Designing a nanobody against a Fictibacillus DUF3221 protein

The starting design was a 118-residue nanobody (VHH) with no reliably predicted way of sitting on its target, a DUF3221 domain-containing protein from Fictibacillus. All structures and binding changes here were computed, not measured, and reflect how a structure prediction model rated each variant's interface.

Target sequence: MRYALILITINMLLFGCSSTTFFEGELLENKKVHLIVDCSDEVNRGENNVKDLGYLCKVVVTVKTVFLNENSEKINSEQLQNGANLKIVLYGPSKISKNVESREVEAKEIHMLTD

Starting nanobody: QVQLQESGGGLVQAGGSLRLSCAASGTISIVDVMGWYRQAPGKEREFVATITDSGVTFYADSVKGRFTISRDNAKNTVYLQMNSLKPEDTAVYYCAVLGYSRSFIEYWGQGTQVTVSS

Backbone model:
């Protein structure tokens, strides 16, 4: 039973890894109502020997979106600098892929990360 | 439909310079991000540089300080000035355009060959 549960869990993780509730990426530009973020690492997650292909995500920002610094303290979106590393928290599981439509996502939370 | 026309590739000696350009034409009314990517023989396509419509730039670490991206928004044209070229810069260089007219759209050019001889 325990080994069978482990095998099922491992298989679900391997096949379910294409979906995520968050991702990390570098901010290219803050356009206020959305961010342009390099999401290449998430697009390539689980791919064998895949190099960075420069995939960009449109991260939609609404009045409900919460911006946090590295200490989880609330900040204003104007404090996000180009080049900042961000954690983008989504409202639910999303598959972020090479399909361009999958790379437009709405942010629940945006965390500024330390290097 | 969007058409991308790259130009400026060629053969150059190491240490030399080339300037690439790419004009976007067609039905995109707004171009948000333009960029350059490259693919060497037997390797995956890799990011080189991007520039937004407001002029914000981002570079791959391997080209920082040697390459400069710029754009002319009126012509929807992006340029890549490549200085201090190395043999490892040898690749097909692709123009890319992302537009937001009604959807998130990604377009690629056909590529232009850059060959840097040692």
């Amino acid at each position: 039973m325990r080994y069978a549960l482990i095998l099922i869990t491992i298989n679900m993780l391997l096949f379910g890894c294409s979906s995520t509730t968050f991702f990390e990426g570098e901010l290219l530009e803050n356009k206020k109502v959305h961010l342009i973020v390099d999401c290449s690492d998430e697009v390539n997650r689980g791919e064998n020997n895949v190099k960075d292909l420069g995939y960009l995500c449109k991260v939609v920002v609404t009045v409900k979106t919460v911006f946090l610094n590295e200490n989880s303290e609330k900040i204003n979106s104007e404090q996000l600098q180009n080049g900042a590393n961000l954690k983008i928290v989504l409202y639910g599981p999303s598959k972020i892929s090479k399909n361009v439509e999958s790379r437009e996502v709405e942010a629940k939370e945006i965390h500024m990360l330390t290097d | 439909q969007v058409q991308l026309q790259e130009s400026g590739g060629g053969l150059v000696q190491a240490g030399g310079s080339l300037r690439l350009s790419c004009a976007a034409s067609g039905t995109i009314s707004i171009v948000d991000v333009m960029g350059w990517y490259r693919q060497a023989p037997g390797k995956e396509r890799e990011f080189v540089a991007t520039i937004t419509d407001s002029g914000v730039t981002f570079y791959a670490d391997s080209v920082k300080g040697r390459f400069t991206i710029s754009r002319d928004n009126a012509k929807n044209t992006v340029y890549l000035q490549m200085n201090s070229l190395k043999p490892e810069d040898t690749a097909v260089y692709y123009c890319a355009v992302l537009g937001y007219s009604r959807s998130f759209i990604e377009y690629w050019g056909q590529g232009t060959q850059v060959t840097v001889s040692s």

Residues are numbered sequentially along each chain, not by an antibody scheme. Mutations always refer to the nanobody, whose three binding loops are CDR1, CDR2 and CDR3. Each round mutated the best design so far, called the parent, and was compared with it.

Round 1. V33→F in CDR1, with Y100→W and I105→M in CDR3, ranked lower than the parent. The first two mutations added aromatic bulk, and the third exchanged a branched hydrophobic side chain for a flexible one. Neither design had a dependable placement on the target, so contacts could not explain the result, and the parent stayed.

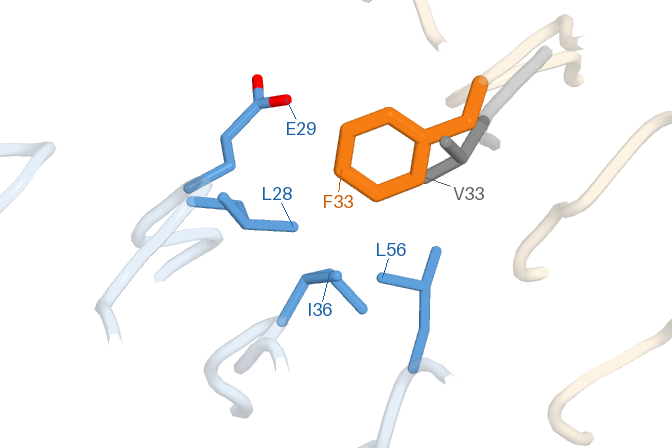
V33→F near target L28, E29, I36 and L56, with the old side chain in gray, the new one in orange and target residues in blue. Here and below, any dashes link polar atoms that lie close in one sampled model; the discussion ignores those that don't recur across predictions.

Round 2. Predicted affinity fell with S54→D and F58→Y in CDR2 and F104→Y in CDR3. These made the loops more polar, adding a negative charge and a hydroxyl on each of two rings. The binding mode remained uncertain, and the set was dropped.

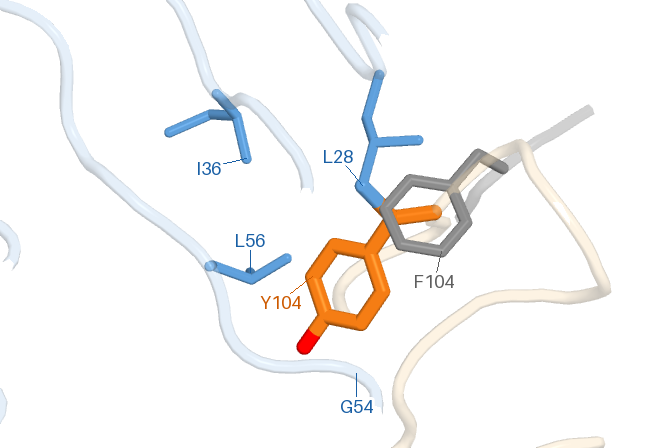
F104→Y with target L28, I36, G54 and L56, the old binder laid onto the new pose.

Round 3. T52→V and D53→Y in CDR2, together with Y100→H in CDR3, were predicted to impair binding. Position 52 kept its shape but lost its hydroxyl, 53 traded a charge for a ring, and 100 took a smaller ring. No trustworthy interface emerged, and none was kept.

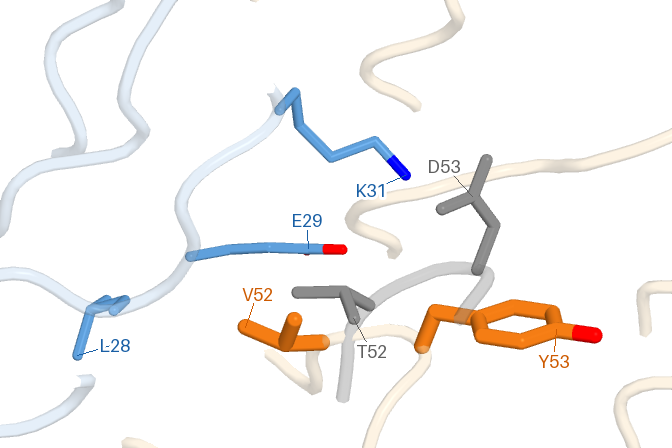
T52→V and D53→Y beside target L28, E29 and K31.

Round 4. A variant carrying V33→I, S54→P and Y100→F, one in each loop, was predicted to bind worse. All three reduced polarity, and proline also restricts the backbone. The added hydrophobicity did not settle the nanobody on a site, and the parent was retained.

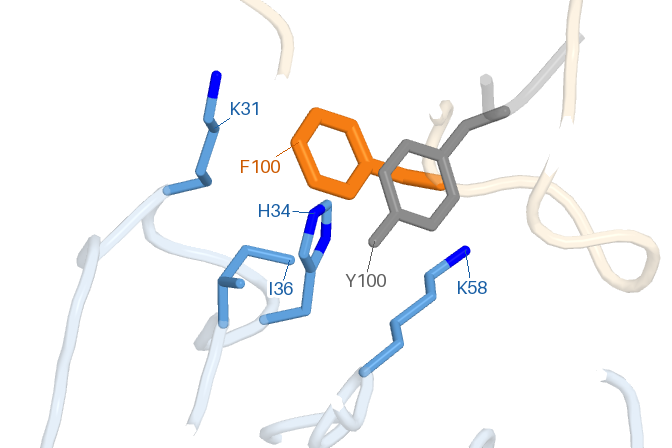
Y100→F among target K31, H34, I36 and K58.

Round 5. T52→I and F58→V in CDR2, plus I105→H in CDR3, were expected to hurt and were discarded. A hydroxyl and an aromatic ring gave way to branched hydrocarbons in CDR2, while CDR3 gained a polar ring. With the placement unresolved, no contact could be blamed.

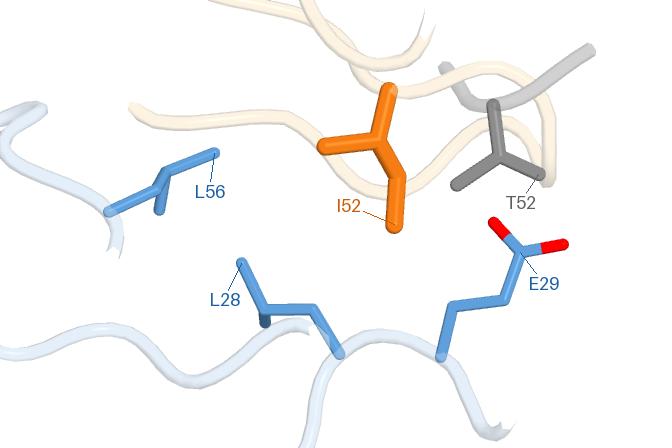
T52→I with target L28, E29 and L56.

Round 6. With D32→N in CDR1 and F104→L and E106→K in CDR3, the design ranked lower. It lost an aromatic ring and two negative charges and gained a positive one. This shift in charge produced no credible pose, so the parent stood.

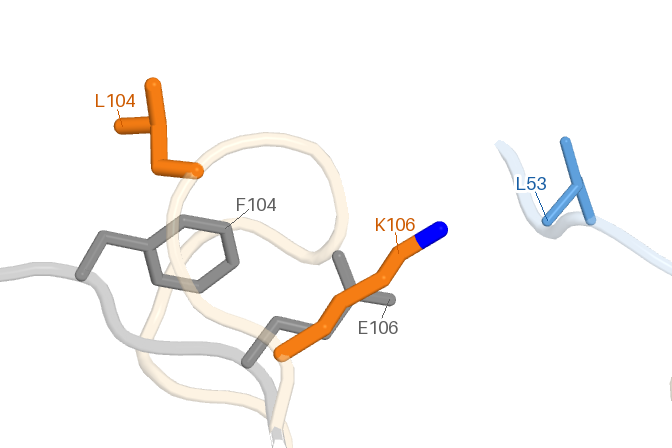
F104→L and E106→K with target L53, the old binder laid onto the new pose.

Round 7. The combination of D53→S and F58→N in CDR2 with I105→N in CDR3 was predicted to impair binding. Small, neutral polar groups replaced an acid and two hydrophobic residues. Such groups can form hydrogen bonds, but the structure was too uncertain to identify partners, and they were left behind.

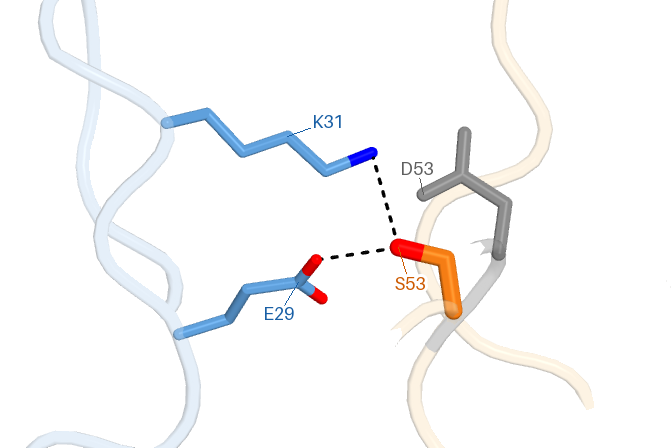
D53→S next to target E29 and K31.

Round 8. After S54→R in CDR2 and L98→M and Y100→N in CDR3, predicted affinity fell. The mutations introduced a long cation, a more flexible hydrophobic chain and a short amide in place of a ring. The nanobody still lacked a clear site, and the starting design remained the parent.

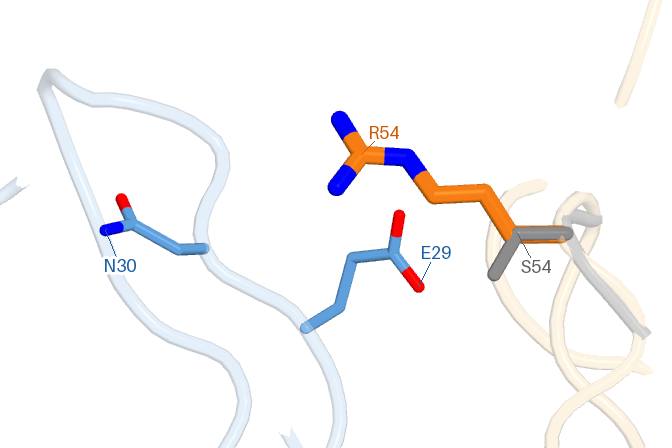
S54→R with target E29 and N30, the old binder laid onto the new pose.

Round 9. Y100→A, R102→G and I105→S, all in CDR3, ranked far higher and gave a new parent. A well-defined pose appeared where there had been none. A100 rested against target H34 and K58, the backbones of A100 and G102 both hydrogen-bonded to that lysine, and S105 grazed target V100. All three side chains had shrunk, which plausibly let the loop's main chain approach the target. Losing the arginine may also have eased repulsion near the lysine, but no single mutation could be credited.

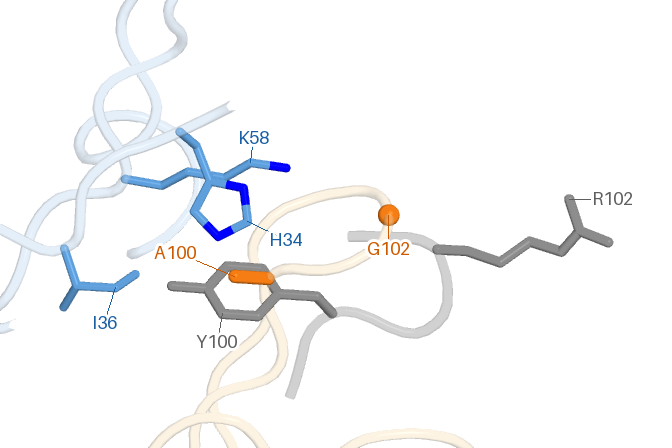
Y100→A and R102→G beside target H34, I36 and K58.

Round 10. V56→T and F58→K in CDR2 were predicted to improve binding, and both were carried forward. V56 had only brushed target L28 and N82. Threonine, similar in shape but bearing a hydroxyl, packed against L28 and hydrogen-bonded to its backbone and to N82. F58 had lain against target E26 and L28, whereas the lysine formed salt bridges with target E26 and D38. Elsewhere, nanobody E44 gained a salt bridge to target K98. The likely lesson was that this polar, acidic patch suited side chains able to pair with it.

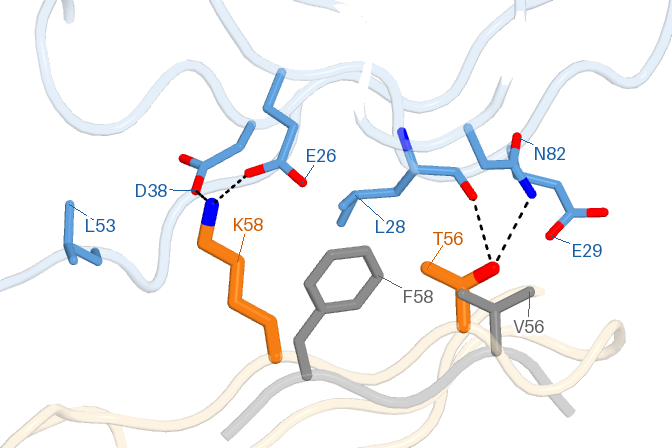
F58→K and V56→T with target E26, L28, D38 and N82.

Round 11. A100→R and E106→Y in CDR3 made predicted affinity fall steeply. In the parent, A100 had fitted against target H34 and K58, while E106 had touched target V100 and formed a salt bridge with target R103. The variant lost its reliable pose altogether and was dropped. Placing a bulky cation beside a lysine, removing a charge pair, or both could have been responsible.

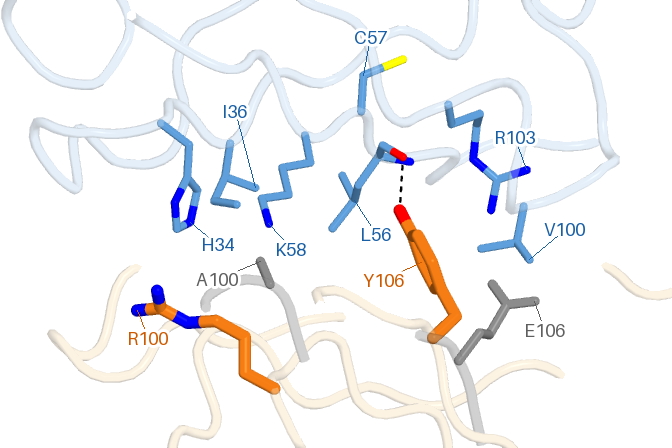
E106→Y and A100→R with target H34, K58, V100 and R103.

Round 12. S54→G and K58→R in CDR2, with S103→R in CDR3, ranked lower, leaving the parent in place. The hydrogen bond from S54 to target E29 was replaced by one from the glycine backbone. R58 preserved both salt bridges to target E26 and D38, and position 103 made no lasting contact before or after. Nanobody D32 gained a salt bridge to target K31 as E44 lost its own to target K98. These nearly even exchanges did not clearly explain the decline.

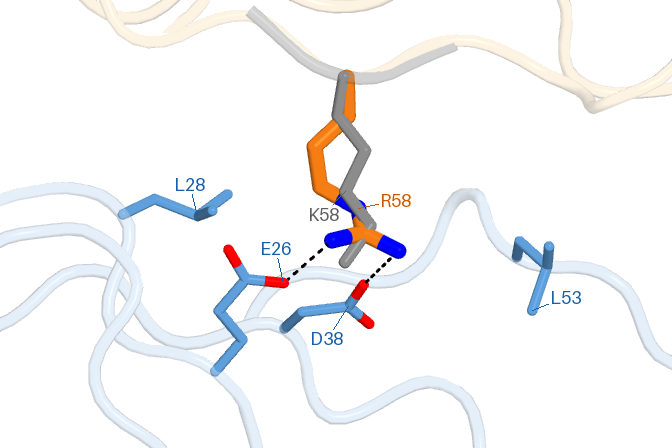
Nanobody K58→R with target E26, L28, D38 and L53.

Round 13. Three adjacent CDR2 mutations, T52→S, D53→N and S54→L, were expected to hurt badly and were not kept. T52 and S54 had both hydrogen-bonded to target E29, with T52 also packing against it and target L28. D53 had formed a salt bridge with target K31, despite lying near the like charge of E29. The variant could no longer be placed with confidence, perhaps because it gave up a methyl group, a charge and a hydroxyl at once.

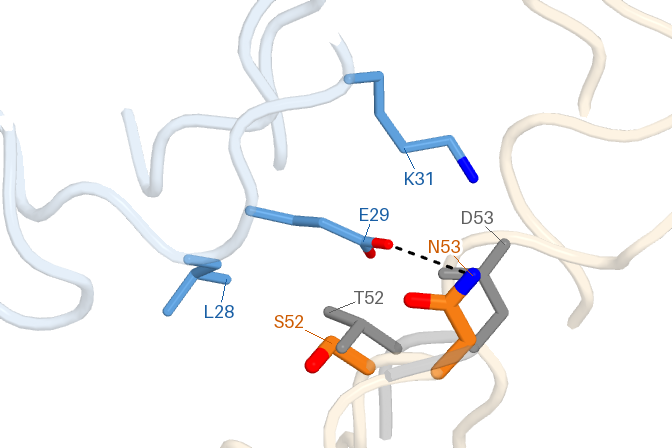
T52→S and D53→N near target L28, E29 and K31.

Round 14. With V33→L in CDR1 and A100→Q in CDR3, the nanobody was predicted to bind much worse. L33 still met target L56, as valine had. Q100, however, lost alanine's contact with target H34 and its backbone bond to target K58, which it now only skimmed. G102 lost its bond to that lysine too, and F104 left target C57, although nanobody D32 gained contacts with target K31 and I36. The longer glutamine may have displaced CDR3. The parent was retained.

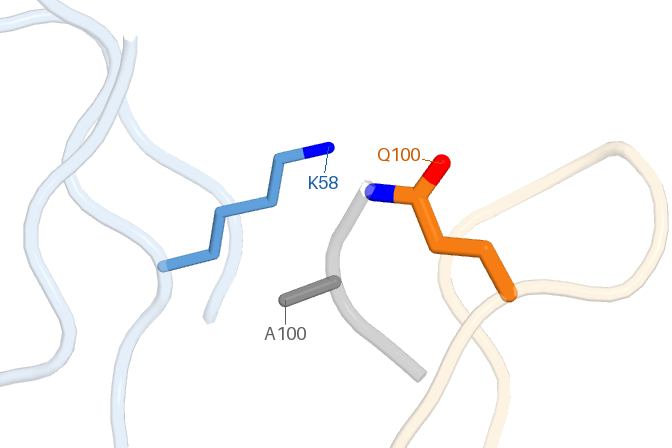
A100→Q with target K58, the old binder laid onto the new pose.

Round 15. S29→E in CDR1, with G99→I and S103→R in CDR3, made predicted affinity rise sharply, and this variant became the parent. Nanobody positions 29 and 99 had no consistent target contact before or after. The new arginine only just reached target E104, and the salt bridge from nanobody E44 to target K98 disappeared. The contacts therefore did not explain so large a gain. Replacing glycine may have stiffened CDR3, but that was not tested alone, and S103→R had also been part of the lower-ranked set in round 12.

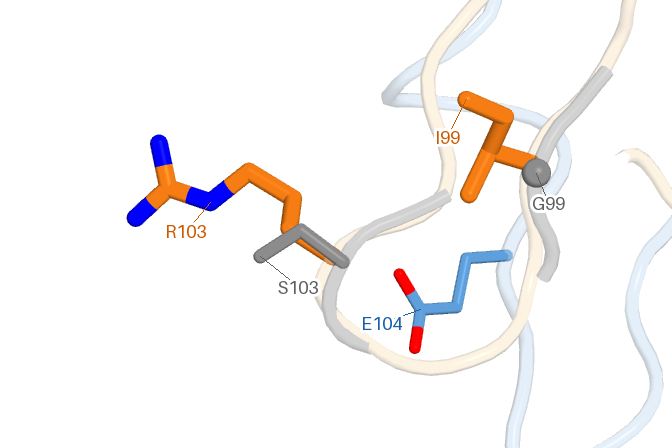
S103→R and G99→I with target E104.

Round 16. T56→N in CDR2, with A100→L and E106→T in CDR3, ranked far lower and was set aside. N56 kept the bond to the backbone of target L28 but lost the packing there and the bond to target N82. L100 still held target K58, but lay against target K31 and I36 instead of H34. T106 lost the salt bridge to target R103, and F104 came away from target L56 and C57. New salt bridges from nanobody D32 and E44 apparently could not offset losses in both loops.

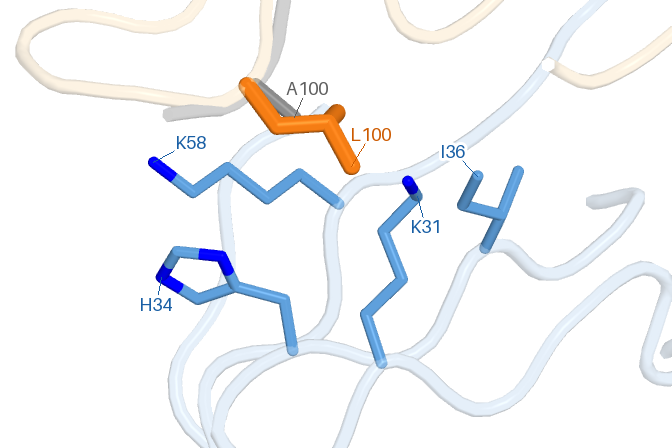
A100→L among target K31, H34, I36 and K58.

Round 17. K58→Q in CDR2, with A100→Y and S105→I in CDR3, was predicted to impair binding severely, so the parent stayed. Neutral glutamine offered a hydrogen bond to target D38 in place of salt bridges to target E26 and D38. The other two mutations restored starting residues: Y100 leaned on target I36 and K58 without alanine's backbone bond, and I105 lost serine's light touch on target V100. Hydrogen bonds from T56 to target L28 and from F104 to target E104 also vanished, suggesting a disturbance across the interface.

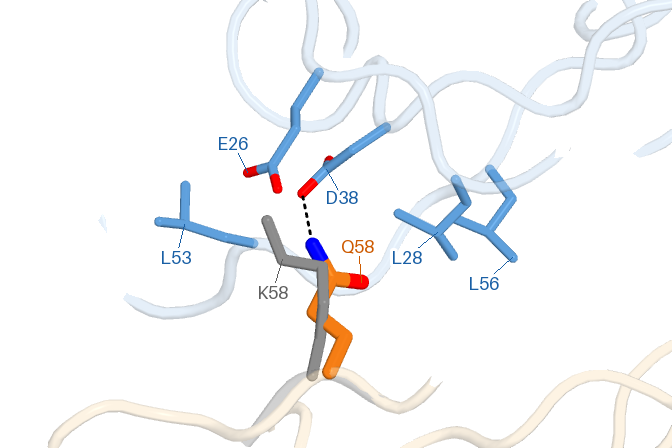
Nanobody K58→Q with target E26, L28, D38, L53 and L56.

Round 18. D53→G in CDR2, with A100→S and F104→Y in CDR3, was expected to hurt and was not adopted. Glycine gave up the salt bridge to target K31 and bonded to target E29 through its backbone. S100 and Y104 kept their predecessors' contacts and added hydrogen bonds to target H34 and the backbone of target L56, respectively. Nanobody D32 also paired with target K31, so the contacts offered no clear explanation. A looser CDR2 or the cost of burying hydroxyls may have outweighed the new bonds.

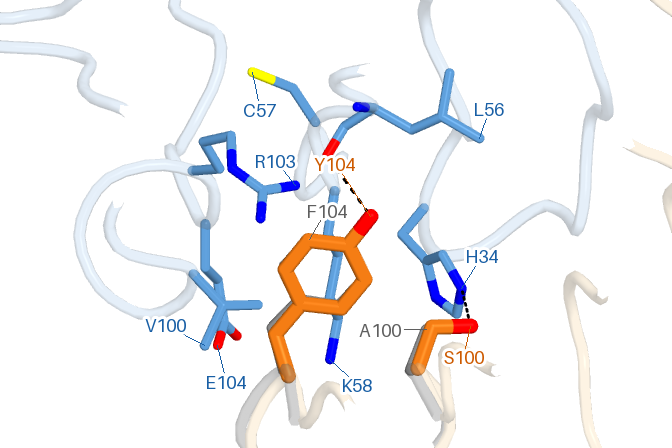
F104→Y and A100→S with target H34, L56, K58 and E104.

The best design was the one from round 15, which ranked far higher than the start and had a confidently predicted interface. It carried S29→E, V56→T, F58→K, G99→I, Y100→A, R102→G, S103→R and I105→S.

Final nanobody: QVQLQESGGGLVQAGGSLRLSCAASGTIEIVDVMGWYRQAPGKEREFVATITDSGTTKYADSVKGRFTISRDNAKNTVYLQMNSLKPEDTAVYYCAVLIASGRFSEYWGQGTQVTVSS

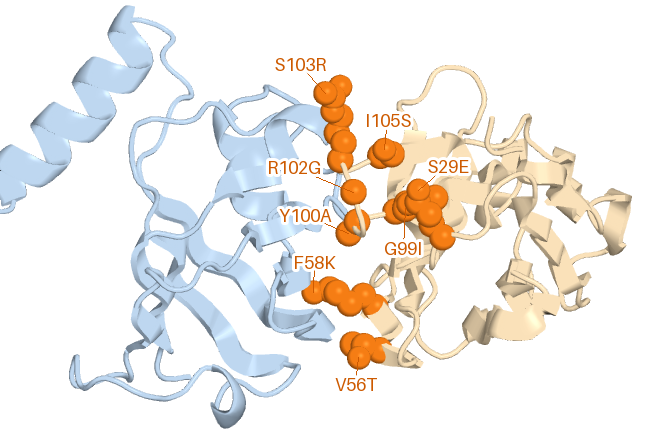
The whole final complex, with the target in pale blue, the nanobody in pale orange and side chains that differ from the start as orange spheres.

For this target, the predictions favored a polar CDR2 matched to the groups opposite it. That meant hydroxyls at 52 and 54 for target E29, an acid at 53 for target K31, threonine at 56 for target L28 and N82, and lysine at 58 for target E26 and D38. Hydrophobic contact came from V33 and L98 against target L56, and from framework F47 against target L53 and G54, while framework Y37 bonded to the backbone of that glycine. The framework residues were never varied.

In CDR3, the predictions favored very small residues, A100 and G102, whose backbones bonded to target K58, along with a small S105. Aromatic F104 spread across target L56, C57, K58, V100, R103 and E104, and acidic E106 paired with target R103. The nanobody's E29, I99 and R103 were favored as a group, despite making almost no contact.

The predictions weighed most consistently against bulk at position 100: every variant replacing alanine with arginine, glutamine, leucine or tyrosine ranked far lower, while the one with serine fell less. They also disfavored sets that removed the charges at 53, 58 or 106. Because mutations always came in groups, each of these single-position preferences remained an inference.